The surface this nanobody covers on mL53, a protein of the large ribosomal subunit from Ustilaginales, is a helix carrying arginines and hydrophobic side chains, together with the neighboring loops and strands.

Target: MSLPASSLRQITSVHLSFAPLSSSQSARSLRLFLARLPARPPAAGMDLPEIKATTVSRDQDQCITVTYRNKQTLQFDEKAVRVGIADLVRKIEAPAKALKLKEEGL

Starting nanobody: EVQLVESGGGLVQPGGSLTLSCAASGFTFSDSEMAWYRQAPGKKRELVAGIINAYVGYYMDSVKGRFTISRDNAKNSVYLQMNSLRAEDTAVYYCAAGDIDRDSFRYWGQGTLVTVSS

Predicted starting complex, target first:
Amino acid sequence: MSLPASSLRQITSVHLSFAPLSSSQSARSLRLFLARLPARPPAAGMDLPEIKATTVSRDQDQCITVTYRNKQTLQFDEKAVRVGIADLVRKIEAPAKALKLKEEGL
Amino acid sequence: EVQLVESGGGLVQPGGSLTLSCAASGFTFSDSEMAWYRQAPGKKRELVAGIINAYVGYYMDSVKGRFTISRDNAKNSVYLQMNSLRAEDTAVYYCAAGDIDRDSFRYWGQGTLVTVSS
């Protein structure tokens, strides 16, 4: 399952910091999130967000930092990403859905 | 049978460049995380770089900015471009593969030797 195009339009960058040697739930969810990002734009005329991944040694230092179209940048720390992949996607999508609703005047 | 076959190692001067290649067979390559590890004499094998999808690599601090990992899913191959090589990069380099939802790399190549010396 990939992020829907409507959410990707609201995201300008994604930076993941994960422990590549870890078997923790946070490391699994970050790896799965990265794997589910599209390799190509899902629609014509659409740009992919900038995506970077870095490594950390300790599980507690893992995070994902997302920048949205309105220039808001949110960091989801290790506690926030210690969830299953569906919940992680929902957390990251929430600000994108709010931006879409504001854009539509709802 | 899973096979990972590395190539491209050799002797190079400090500041030089090499490209390592790894040809993979016997598993679903596009579903796999691929990585390069290295082992210098007397040291533990260490992660160098990894790549989960076709566009996004990650790197250990010692090689960041000098090495680039890439993959070609059509050719079942992963590459390591090594630039600005230093004596401390001398090691046997191993290609590794694992499933993204697993917690370890299950498959390993036999390695290719990189020697950085004047």

Numbering is sequential along each chain and follows no antibody scheme. At the start, binder E33 in CDR1 forms a salt bridge with target R31, while I52 in CDR2 and I100 in CDR3 lie against the same helix. Other CDR2 residues reach the adjoining loops and strands, and framework L47 covers target P20 and L21.

All structures and binding changes here are computed predictions, not experimental observations. Each design is made from, and compared with, the best one so far, which I call the template.

## Design 1: V56A and Y58R

With V56A and Y58R in CDR2, predicted affinity worsens sharply. In the template, V56 rests on target L34 and I51, and Y58 on target F18, P20 and T55. The variant cannot be placed reliably. Shrinking one side chain and charging the other plausibly undermines this largely nonpolar packing.

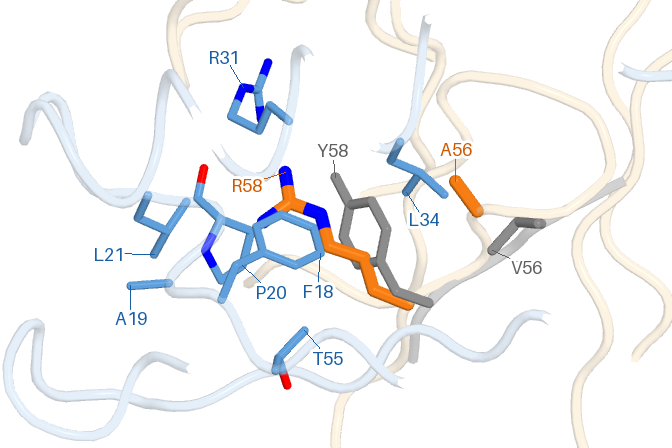
Y58R and V56A laid onto the template's pose, with old side chains gray, new ones orange, and target residues, including F18, P20, L34 and T55, blue. Throughout, dashed lines are the polar contacts of just the one model drawn; the description keeps to bonds found in a majority of the models.

## Design 2: Y58N and D103G

The Y58N, D103G variant is predicted to be a far worse binder than the template. Asparagine replaces the ring at 58 with a small polar group, and glycine removes a CDR3 side chain that meets target S23. No dependable complex emerges, and either loss could be responsible.

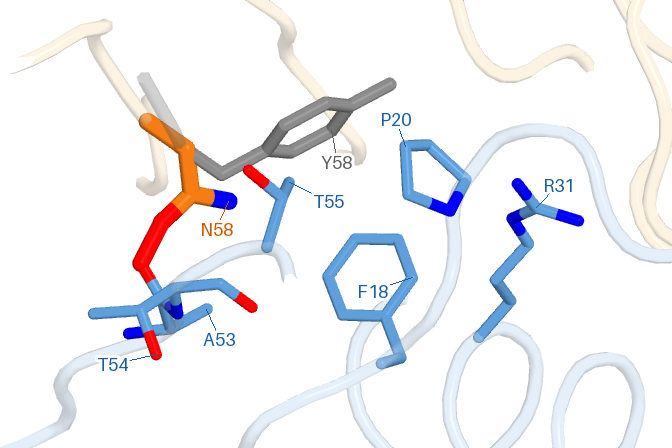
Y58N beside target F18, P20 and T55.

## Design 3: Y58I

The Y58I variant is expected to bind much less strongly. Its placement is uncertain, but this substitution isolates position 58. Hydrophobicity alone seems insufficient: branched isoleucine probably cannot match the broad, flat face that tyrosine offers target F18 and P20.

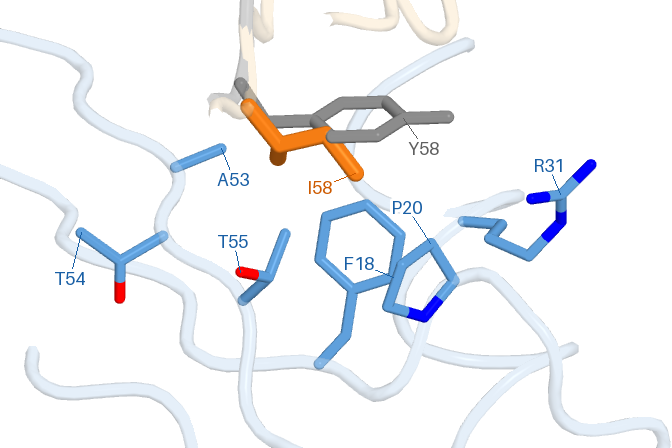
Y58I laid onto the template's pose, near target F18, P20 and T55.

## Design 4: Y58G and I100Q

The computed effect of Y58G with I100Q is strongly unfavorable for binding. Glycine removes the ring altogether, while glutamine puts a polar amide where I100 lies against target R31, L32 and A35. Both could cost nonpolar contact, though there is no trustworthy structure to check.

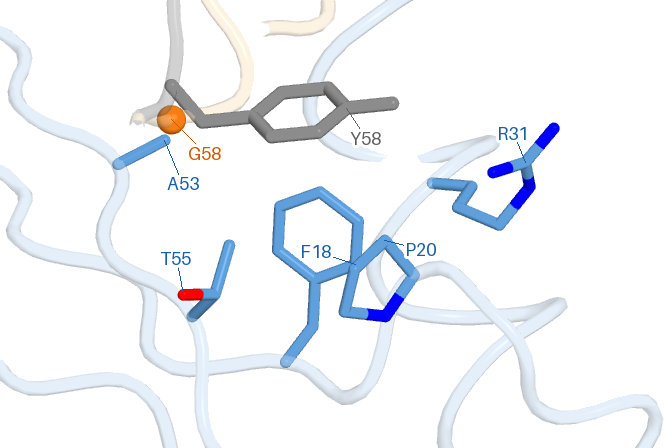
Y58G laid onto the template's pose, near target F18, P20 and T55.

## Design 5: E33Y and Y55W

What E33Y and Y55W produce is much weaker predicted binding. Tyrosine at 33 cannot keep the salt bridge to target R31, and tryptophan enlarges the CDR2 residue resting on target A39. The binding mode is unresolved, so lost charge pairing and excess bulk both remain possible causes.

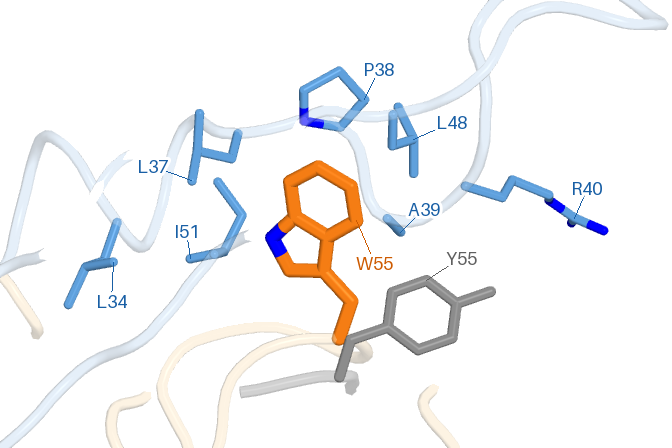
Y55W near target P38, A39, L48 and I51.

## Design 6: Y59F and D101N

The model suggests that Y59F with D101N leaves affinity lower than before. Y59 in CDR2 hydrogen-bonds to target T55 through its backbone, which phenylalanine could also do, and D101 in CDR3 only grazes target R28 and L32. These contacts do not explain the loss, and the variant has no reliable placement.

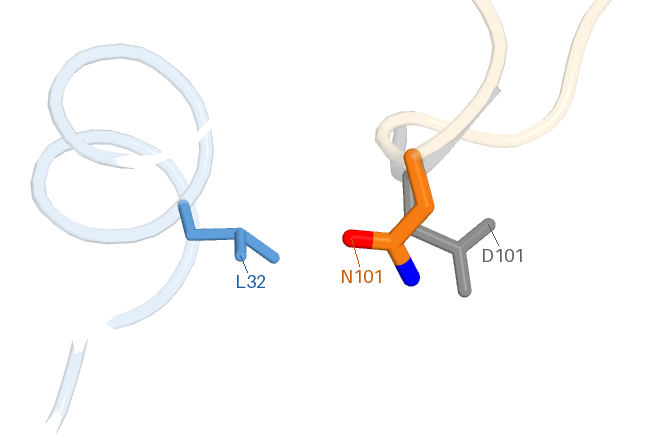
D101N beside target L32.

## Design 7: I100V

With I100V, predicted affinity improves. Valine keeps the packing against target R31, L32 and A35 and adds a backbone hydrogen bond to R31. Being one carbon smaller, it may let CDR3 settle closer to the helix. This design becomes the template.

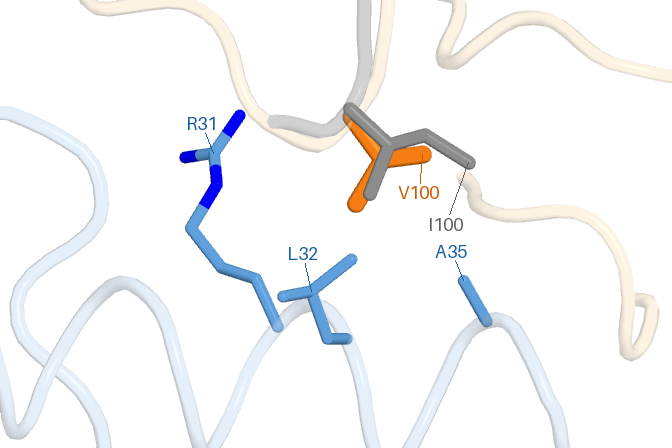
I100V against target R31, L32 and A35.

## Design 8: A54Y and Y58V

The A54Y, Y58V variant is modelled as a worse binder than the template. Position 54 in CDR2 makes no consistent contact before or after. The nanobody docks differently, with V58 meeting target A98 and K102, whereas Y58 covers F18, P20, A53 and T55. This suggests that the ring helps fix the binder's orientation, although A54Y may contribute to the shift.

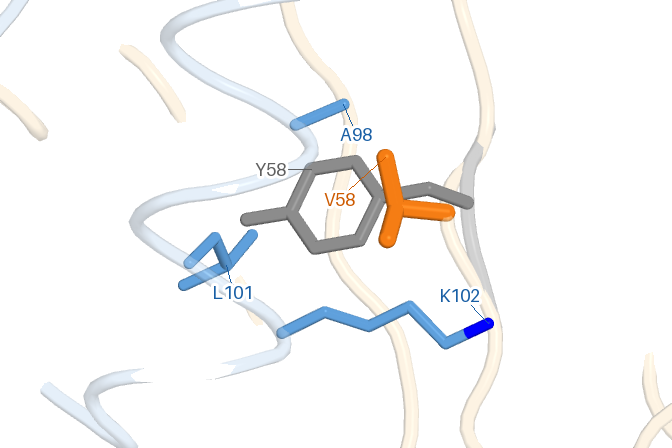
Y58V near target A98, L101 and K102, with the old binder laid onto the new pose.

## Design 9: G57H

The G57H variant is predicted to bind far less strongly. G57 in CDR2 only brushes target A53, so lost contact is a poor explanation, and the variant yields no convincing complex. The loop may need glycine's backbone freedom or small size next to Y58.

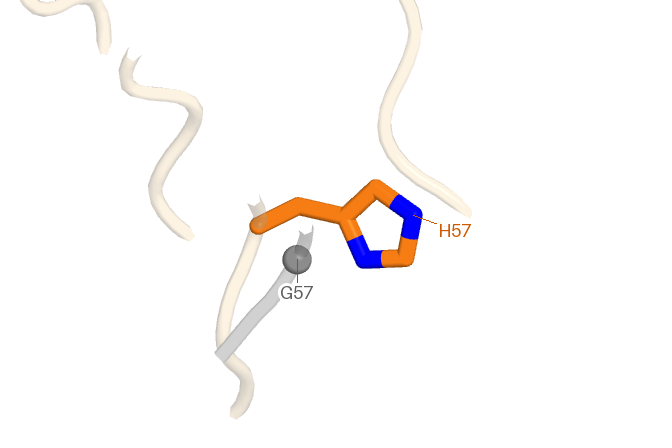
G57H, with no target residue close enough to be drawn.

## Design 10: Y58H and V100I

Together, Y58H and V100I are computed to be very unfavorable for binding. V100I undoes the earlier helpful substitution, while histidine offers a smaller, more polar ring to the patch around target F18. The geometry is uncertain, and this pair alone cannot apportion the loss.

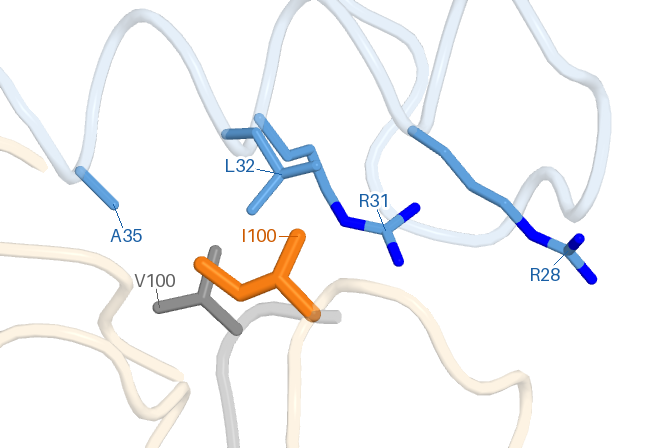
V100I beside target R28, R31, L32 and A35.

## Design 11: Y58H

Y58H on its own produces much weaker predicted binding. Even with V100 retained, the nanobody finds no well-defined position. An aromatic ring as such is apparently not enough for target F18, P20, A53 and T55, which seem to suit tyrosine's larger surface.

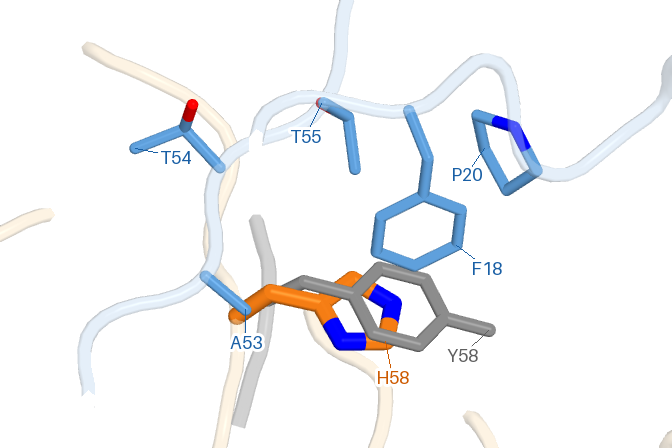
Y58H beside target F18, P20, A53 and T55.

## Design 12: A54I and D101E

According to the model, A54I with D101E leaves affinity lower than before. I54 gains packing on target A39, but position 101 trades its backbone hydrogen bond to target R28, present in the current template, for a glancing touch. The new contact may not repay that loss, though neither substitution is tested alone.

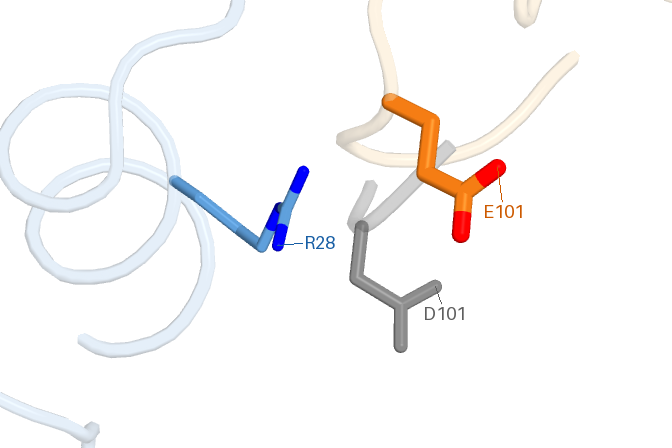
D101E near target R28, with the old binder laid onto the new pose.

## Design 13: I52R and Y55L

With I52R and Y55L, predicted affinity drops steeply. I52 sits on target L34 and A35, so arginine would bring charge to a nonpolar spot near the target's own R31. Leucine also replaces the ring lying on target A39. Without a credible structure, either could be the cause.

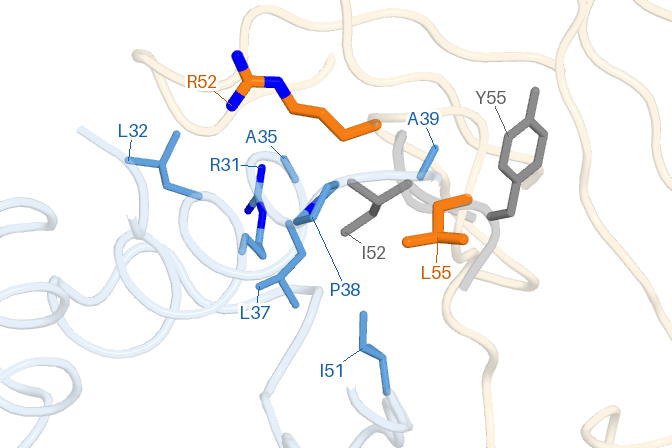
I52R and Y55L near target R31, A35, A39 and I51.

## Design 14: Y55R and D101E

The Y55R, D101E variant is predicted to be a far better binder than the template. Where Y55 rests only on target A39, R55 also lies along L48 and I51 and hydrogen-bonds to the backbones of P38 and P49. Arginine suits such a loop, since its long stem can pack while its tip donates to carbonyl oxygens. E101 keeps the backbone bond to target R28 and adds packing on L32.

Nearby, binder N53 gains packing on target L34 and a bond to the backbone of L37. Binder V56 loses target L34, and V100 loses its bond to target R31. Since D101E also appears in design 12, R55 is the likelier source of the gain, but it is not isolated. Both substitutions carry forward.

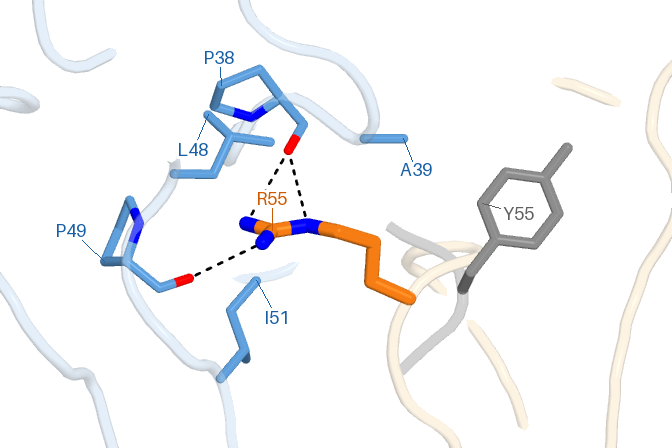
Y55R among target P38, A39, L48, P49 and I51.

## Design 15: D99P and R102S

The D99P, R102S variant is expected to bind more strongly. Both positions are in CDR3, and 99 has no lasting target contact in either form. R102 only skims target R31, whereas S102 makes a backbone hydrogen bond to it. Binder V100 regains its bond to R31 but leaves target L32, while E101 and D103 gain packing on target R28 and L21, respectively.

Proline may stiffen the loop, and serine may relieve repulsion near the target's arginines. Their contributions cannot be separated, and both join the template.

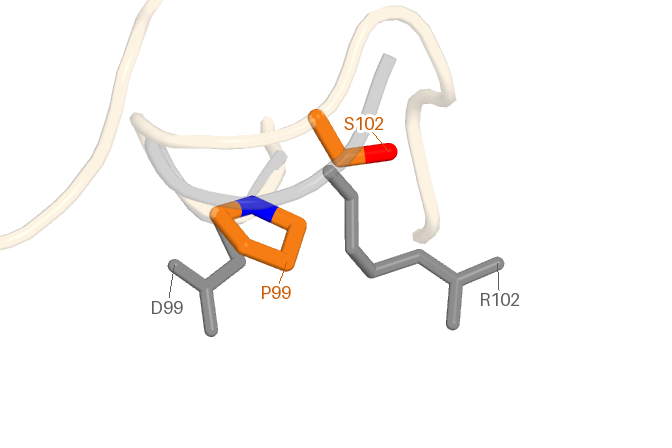
R102S and D99P, with no target residue close enough to be drawn.

## Design 16: R55T and S102D

The predicted effect of R55T with S102D is heavily unfavorable for binding. Short T55 reaches only target A39, giving up the bonds to P38 and P49 and the packing on L48 and I51. Binder N53 stops packing on target L34, and V56 swaps target K52 for L34. D102 keeps the backbone bond to target R31 and adds a salt bridge with R28, so the CDR2 losses look the likelier cause, though aspartate could have its own cost.

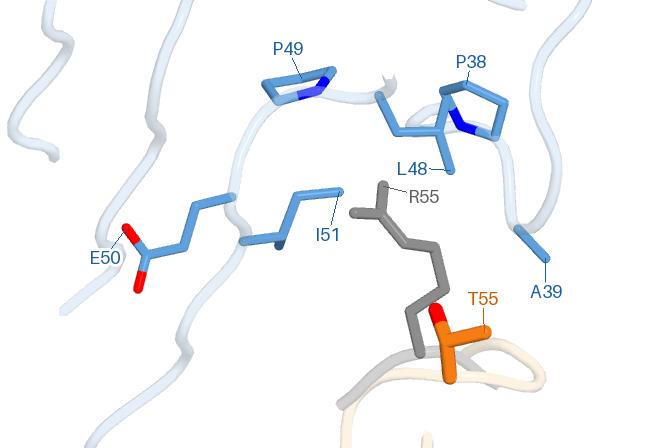
R55T near target P38, A39, L48, P49 and I51.

## Design 17: N53P

What N53P produces is far weaker modelled binding. N53 in CDR2 lies against target L34 and hydrogen-bonds to the backbones of L34 and L37. Proline cannot donate hydrogen bonds and may distort the loop, which could explain why no clear binding mode appears.

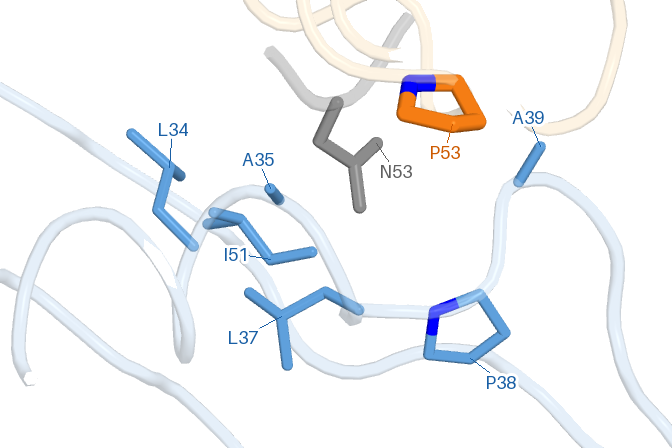
N53P near target L34, A35 and L37.

## What this target wants

The best design overall is design 15, which carries Y55R, D99P, I100V, D101E and R102S. It is predicted to bind far better than the start, and its interface is modelled with confidence.

Final nanobody: EVQLVESGGGLVQPGGSLTLSCAASGFTFSDSEMAWYRQAPGKKRELVAGIINARVGYYMDSVKGRFTISRDNAKNSVYLQMNSLRAEDTAVYYCAAGPVESDSFRYWGQGTLVTVSS

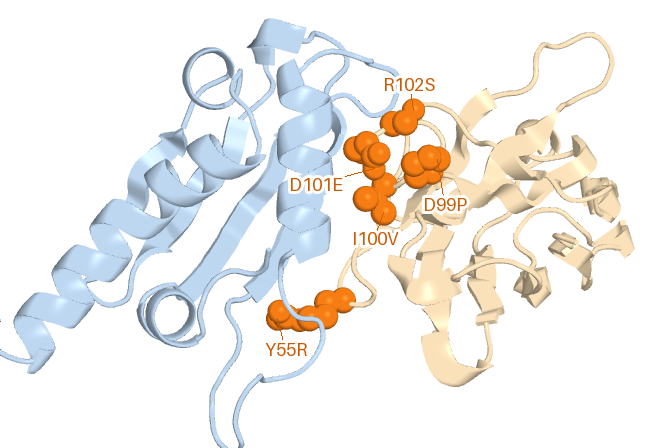
The whole final complex, with the target pale blue, the binder pale orange and the side chains that differ from the start as orange spheres.

In CDR2, the predictions favor tyrosine at 58 over target F18, P20 and T55, with glycine at 57 beside it. They also favor side chains that donate hydrogen bonds to the target's backbone: asparagine at 53 and a long arginine at 55. Nonpolar I52 and V56 supply packing, and acidic E33 in CDR1 pairs with target R31, although these are only ever changed alongside other positions.

In CDR3, the predictions favor a compact valine at 100 and backbone hydrogen bonds to target R31, with P99, E101 and S102 supported only as members of pairs.

Avoid replacing Y58, adding bulk at 57 or putting proline at 53. The paired substitutions also argue, less firmly, against a positive charge at 52, larger residues at 54 and a short side chain at 55.